The starting design is a nanobody set against a RelE/ParE family toxin from Gammaproteobacteria, part of a type II toxin-antitoxin system.

Target: MANYPLRFQSRAEKDLAGLPRKDQIHIIKGITALQNNLFGDIKKLKSTHPEYRLRVGDYRILFEIVDSIIIIHRVGHRREIYR

Starting nanobody: QVQLVESGGGSVQAGGSLRLSCAASGYIFELIRIAWFRQAPGKGDERVAVILPINGKTNYADSVKGRFTISQDNAKNTVYLQMNSLKPEDTALYYCASGRIWDPPDRYRNWGQGTQVTVSS

Predicted starting complex, target first:
């Protein structure tokens, strides 16, 4: 399985749009790498939905995998994403 | 709103080459997916090439593999279609379309008006 399809929930698209241009590009590079056999700094979060977190620098990307599709729920700075 | 402007079309003899340009504006270039489509008279639309500017990955229709090359210049927010070994059946209106990297593969949000390519025998 070389490449997972990607989908953003509308909240994630809004989260991303609120970030500086350079950070948006950096984050999307990390997400496109995630599509390649789940490459990246991934952690499974206990008792949470969505249950996965990808780290890209100071940013965290919350996602789940459903039917081999990566669904991005949230994008945010590490200090703000868990609030 | 993404705006797409094509240029570089024209008339050439079979075996010739042309390079088309698709200039994009109105969104972060690295976050869009850009495709070239063509529509020949009396035929439906065909997606001939796709590029993801964020990582440079490309895909081609079988009908143009080995002859067409899609590429990018991020400094100019522009995508190119180098068309070599042109055949009369490549005659069409060529236009580009864009979507977001996270859109479904067949979803395009913005379309250019197109540039005519005519290949004579």
């Amino acid at each position: 399985m070389a490449n997972y399809p990607l989908r953003f929930q509308s909240r994630a698209e809004k989260d991303l749009a609120g970030l500086p241009r350079k950070d948006q590009i950096h984050i999307i590079k990390g997400i496109t790498a995630l599509q390649n056999n789940l490459f990246g700094d991934i952690k499974k979060l206990k008792s949470t939905h969505p249950e996965y977190r990808l780290r890209v620098g100071d940013y965290r990307i919350l996602f789940e995998i459903v039917d081999s599709i990566i669904i991005i729920h949230r994008v945010g700075h590490r200090r703000e994403i868990y609030r | 709103q993404v705006q797409l402007v094509e240029s570089g079309g024209g008339s050439v003899q079979a075996g010739g080459s042309l390079r088309l340009s698709c200039a994009a504006s109105g969104y972060i270039f690295e976050l869009i997916r850009i495709a070239w489509f063509r529509q020949a008279p009396g035929k439906g639309d065909e997606r001939v090439a796709v590029i993801l500017p964020i990582n440079g990955k490309t895909n081609y229709a079988d009908s143009v593999k080995g002859r067409f090359t899609i590429s990018q210049d991020n400094a100019k927010n522009t995508v190119y279609l180098q068309m070599n070994s042109l055949k009369p059946e490549d005659t069409a209106l060529y236009y580009c379309a864009s979507g977001r990297i996270w859109d479904p593969p067949d979803r395009y949000r913005n379309w250019g008006q197109g540039t005519q390519v005519t290949v004579s025998s």

Numbering runs sequentially along each chain. All structures and outcomes here are predictions, not measurements.

The nanobody's CDR1 (I28, E30, L31) and CDR2 (I54) lie along a target helix bearing R21, Q24, I25, I28 and K29. From CDR3, W102 reaches the target's strand residues L6 and F8, while R109 pairs with target E13. Substitutions are always in the nanobody, and each design is built on and compared with the incumbent, the best so far.

Are L31N, I54Y, R100Q and W102Y deleterious to binding? L31 and I54 rest on the target helix, R100 grazes target E13, and W102 hydrogen-bonds to E13 while contacting L6, F8, L16 and I28. Yes, severely so in the prediction, which finds no reliable pose. A polar residue at 31 and a smaller ring at 102 may weaken the hydrophobic core.

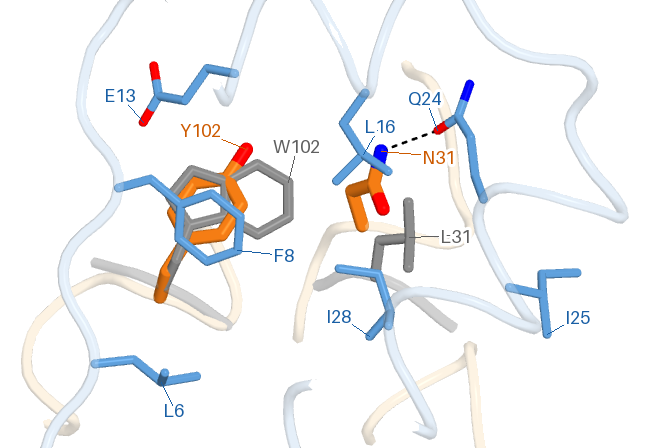
W102Y and L31N near target F8, E13 and I28, with old side chains gray, new ones orange and target residues blue. Throughout, dashed lines are the polar contacts of just the one model drawn; the text follows the consensus of the predictions, so the two can differ.

Is binding gained or reduced with P53V and D106N? Neither original residue, in CDR2 and CDR3 respectively, keeps hold of the target. Predicted binding is greatly reduced. The replacements make no contact either, but R100 takes over the salt bridge to target E13, and L31 leaves target Q24. The harm may come through loop shape.

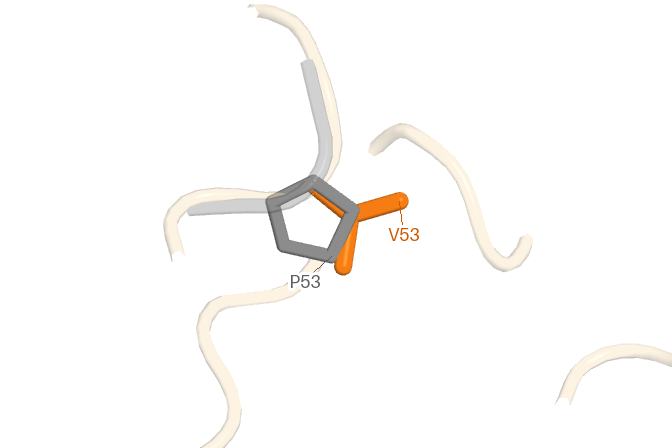
P53V, with no target residue near enough to draw.

How do I28F, I54T and R109F look for binding? Nanobody I28 lies on target R21, Q24 and I25, I54 on target I28 and K29, and R109 pairs with E13. Very poor: the model cannot place the nanobody with confidence. Phenylalanine cannot form the salt bridge and may crowd the helix at 28.

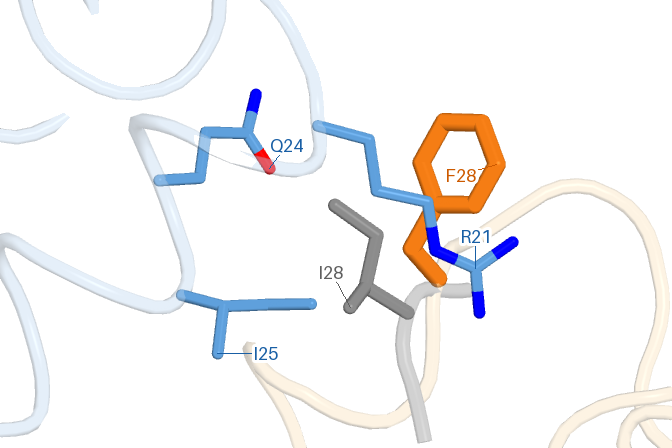
I28F beside target R21, Q24 and I25.

Good or bad for binding: I54E, K57L and R109K? I54 covers target I28 and K29, K57 in CDR2 stands clear, and R109 meets target E13. Very bad, by prediction, with no dependable pose. Lysine preserves the charge at 109, but glutamate against a target isoleucine is plausibly costly, even with K29 nearby.

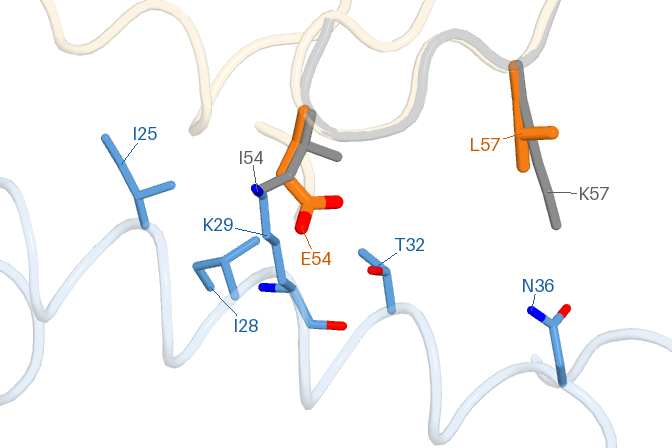
I54E and K57L overlaid on the earlier pose, near target I28 and K29.

Do I28L, L31G, I101V and R109F harm binding? Nanobody I28 and L31 share target Q24 and I25, I101 in CDR3 brushes target I28 and T32, and R109 supplies a salt bridge. Yes, predicted binding falls steeply and the pose is uncertain. Glycine probably leaves a gap where leucine covered the helix.

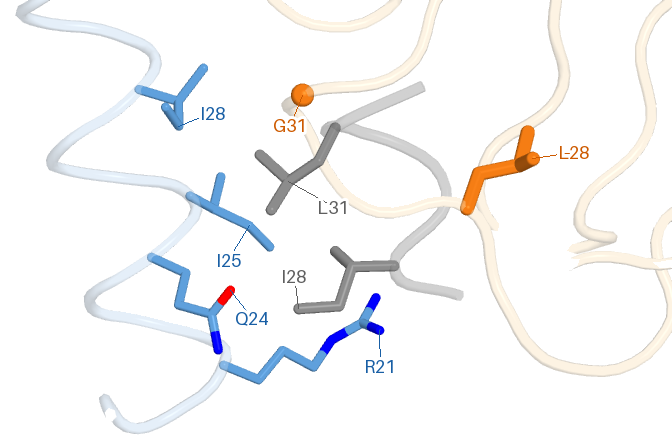
I28L and L31G overlaid on the earlier pose, near target Q24, I25 and I28.

Does binding rise or fall with I54M, I101F and W102Y? I54 and, faintly, I101 touch target I28, while W102 spans strand and helices. It is predicted to fall sharply. The nanobody shifts, with M54 on target I28 and T32, and F101 on L6 and I28. Y102 keeps target L6, F8 and the E13 hydrogen bond but loses L16 and I28, suggesting that tyrosine fills less of this space.

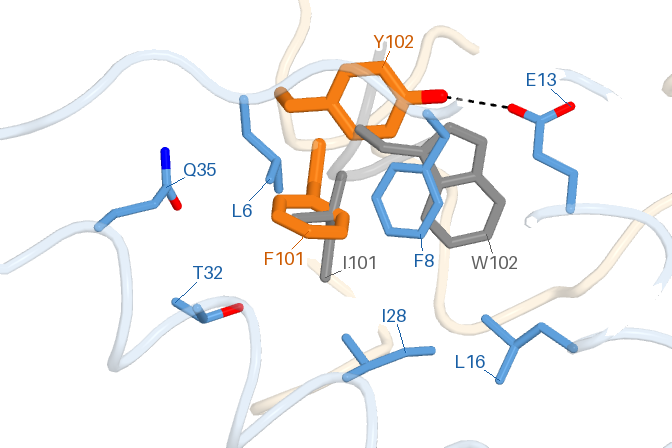
W102Y and I101F among target L6, F8, E13 and I28.

What do I54L and R100Y promise for binding? I54 sits on target I28 and K29, and R100 only skims E13. The forecast is much poorer. L54 retains K29 alone, Y100 finds no lasting partner, and nanobody I28 leaves target I25. Isoleucine's branching may matter at 54, though the lost charge at 100 could also contribute.

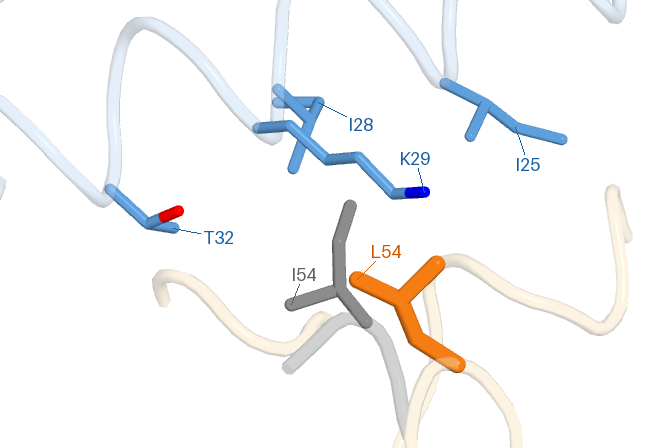
I54L near target I25, I28 and K29.

Are I28V and I32L good or bad for binding? In CDR1, I28 contacts target R21, Q24 and I25, while I32 has no regular partner. Good: predicted binding improves, and this becomes the incumbent. V28 keeps R21 and I25, L32 remains off the interface, and P104 now meets target R7. The smaller valine may let the loops settle better.

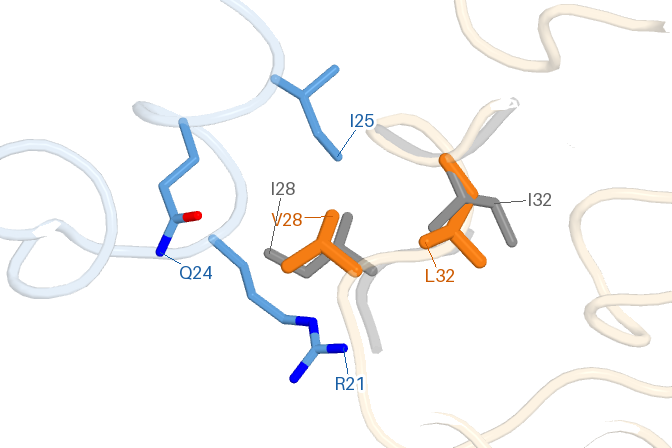
I28V and I32L, with target R21, Q24 and I25.

Are L31M, R100K and I101V detrimental to binding? L31 lies on target Q24, I25 and I28, R100 is now free, and I101 grazes target I28 and T32. Yes, predicted binding declines. M31 keeps the same partners, K100 has none, and V101 brushes only I28. Such similar contacts leave the decline largely unexplained.

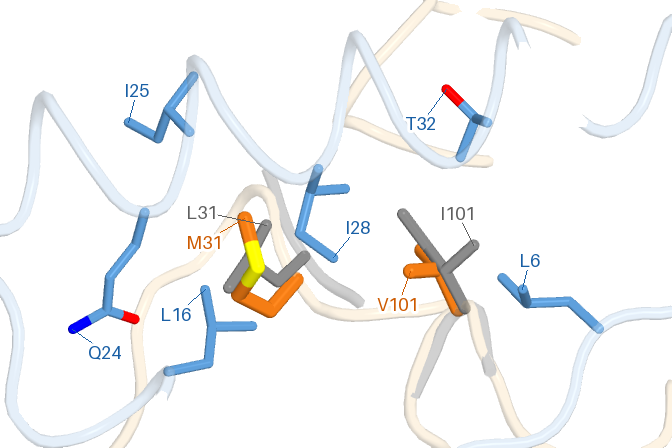
L31M and I101V near target Q24, I25, I28 and T32.

Is binding strengthened or weakened by I101W and P104S? I101 lightly touches target I28 and T32, and P104, also in CDR3, rests on target R7. Much weakened, the model predicts. W101 spreads over target L6, I28, T32 and Q35, but S104 lets go of R7. Losing proline's stiffness, or accommodating the large indole, may outweigh the added contact.

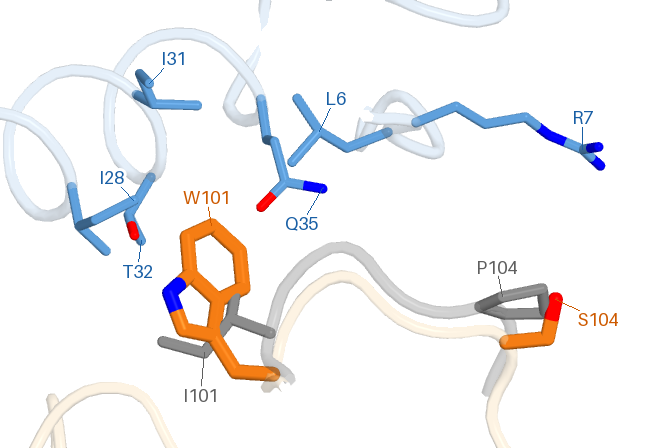
I101W and P104S near target L6, R7, I28 and T32.

How does binding fare with E30M, L52E, P53I and I101F? E30 lies against target I25, L52 and P53 in CDR2 make no stable contact, and I101 skims the helix. Well: predicted binding improves, giving a new incumbent. The pose shifts, placing M30 on target I25 and I28 and F101 on L6 and F8, while E52 and I53 stay clear. V28 moves to target L16, and Y27 hydrogen-bonds to E13. Better hydrophobic matching is a likely cause, though no substitution is isolated.

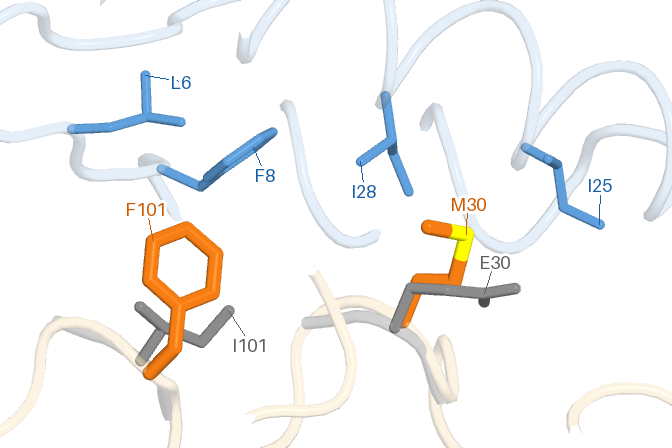
E30M and I101F, with the designs superimposed, near target L6, F8, I25 and I28.

Helpful or harmful for binding: Y27N, L31F, R100E and F101K? Y27 in CDR1 and R100 now both engage target E13, L31 touches target F8 and I28, and F101 covers L6 and F8. Very harmful, as modelled, with no trustworthy pose. Glutamate probably repels E13, and lysine brings charge to an oily patch.

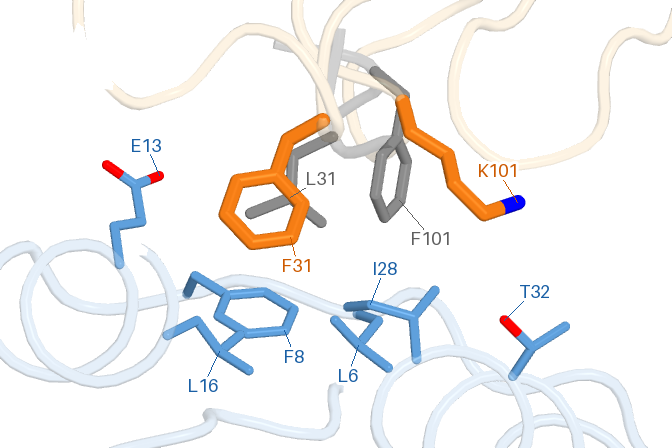
L31F and F101K near target L6, F8 and I28.

Are P105A, D106R and R107E deleterious to binding? None of these CDR3 residues holds a steady contact. No, they are predicted to be advantageous, and all join the incumbent. The replacements also stay off the target, yet M30 reaches target R21, I54 trades T32 for I25 and K29, and W102 stops leaning on E13. The benefit is presumably indirect, through loop conformation.

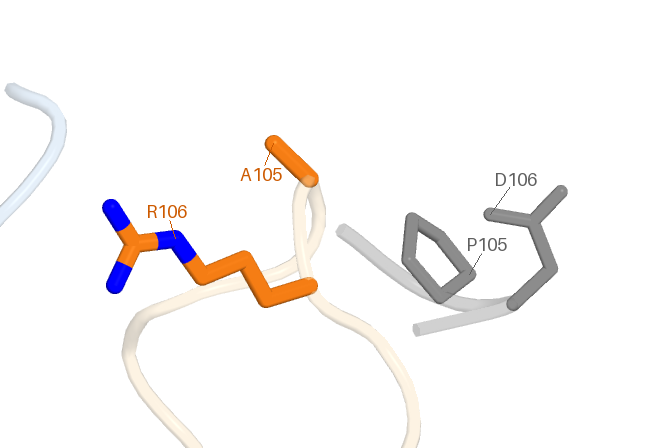
P105A and D106R, with the designs superimposed and no target residue in range.

Is binding gained or lost with Y27N and F29D? Y27 lies against target E13 and hydrogen-bonds to it, while its CDR1 neighbor F29 grazes target R21. Predicted binding drops heavily, and no convincing pose emerges. Asparagine may be too short to reach E13, and removing phenylalanine could unsettle the loop.

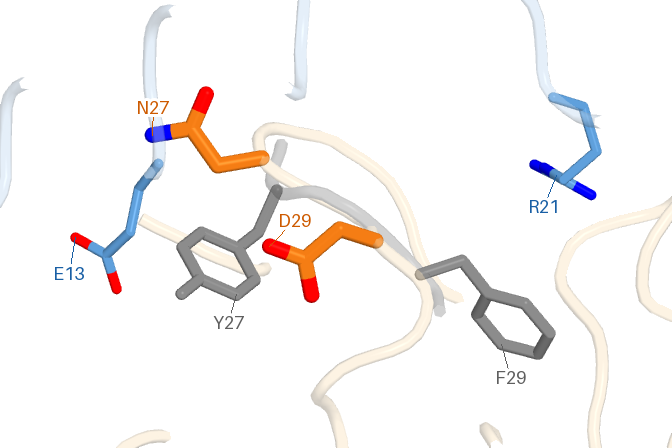
Y27N and F29D overlaid on the earlier pose, with target E13 and R21.

How do F29I, M30L and R100S look for binding? F29 brushes target R21, M30 contacts R21 and I25, and R100 forms a salt bridge with E13. Poor: modelled binding deteriorates greatly. I29 still brushes R21, L30 moves to target Q24, I25 and I28, and S100 touches nothing steadily. The missing salt bridge probably matters, as may F101 leaving target F8.

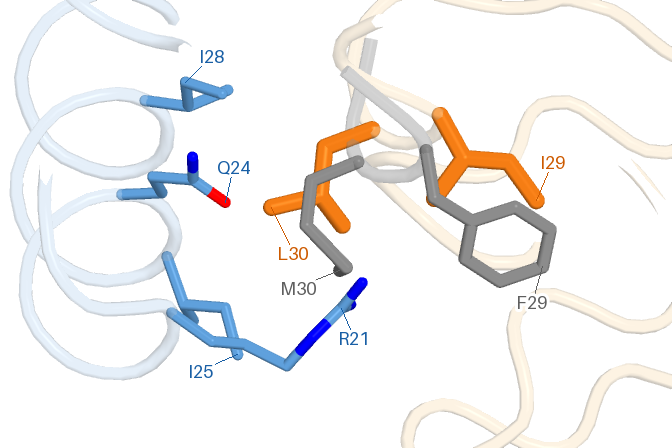
M30L and F29I near target R21, Q24, I25 and I28.

Good or bad for binding: Y27W and V28I? Y27 hydrogen-bonds to target E13, and V28 nestles against target L16 and A17. Very bad, according to the prediction. W27 still touches E13 but without the hydrogen bond, nanobody I28 adds target Q24, and M30, L31 and I54 each lose a partner. The extra bulk may displace CDR1.

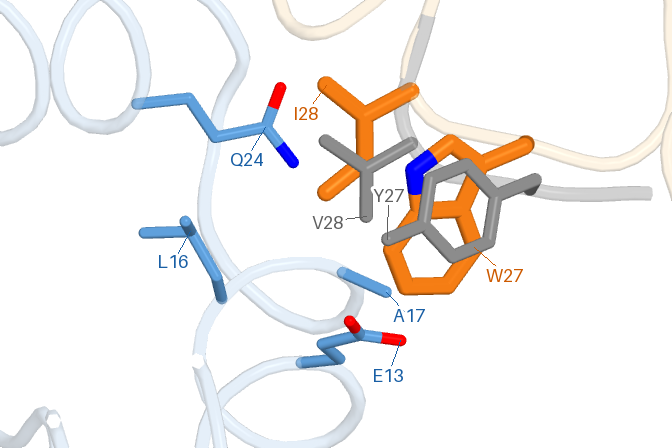
V28I and Y27W beside target E13, L16, A17 and Q24.

The best design overall carries I28V, E30M, I32L, L52E, P53I, I101F, P105A, D106R and R107E. It has a confidently modelled interface and is predicted to bind far better than the start.

Final nanobody: QVQLVESGGGSVQAGGSLRLSCAASGYVFMLLRIAWFRQAPGKGDERVAVIEIINGKTNYADSVKGRFTISQDNAKNTVYLQMNSLKPEDTALYYCASGRFWDPAREYRNWGQGTQVTVSS

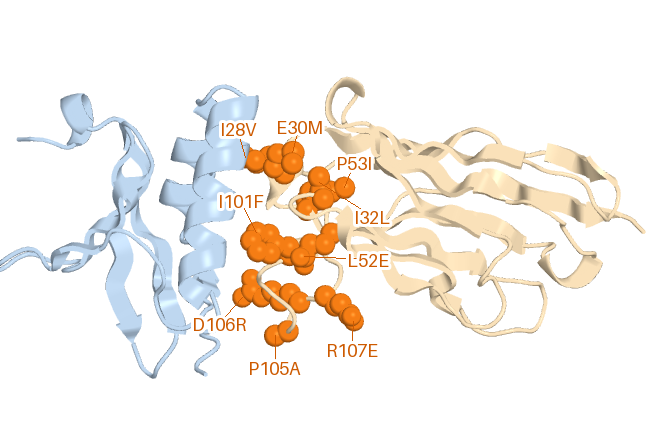
The final complex, with the target pale blue, the nanobody pale orange and substituted side chains as orange spheres.

The predictions favor hydrophobic cover across the target's strand and helices. Nanobody F101 and W102 supply aromatic rings over target L6 and F8, L31 touches F8, L16 and I28, and M30 and I54 flank I25. A small valine at 28 suits target L16 and A17. Polar contacts complete the site: Y27 and R100 offer target E13 a hydroxyl and a positive charge, while framework N74 and N77 hydrogen-bond to target R21.

The predictions disfavor designs with more bulk at 28, a polar residue or glycine at 31, tyrosine at 102, or replacements for Y27, I54 or R100. They also suggest that loop residues away from the target can help or hurt. Since substitutions always come in groups here, each positional preference remains an inference.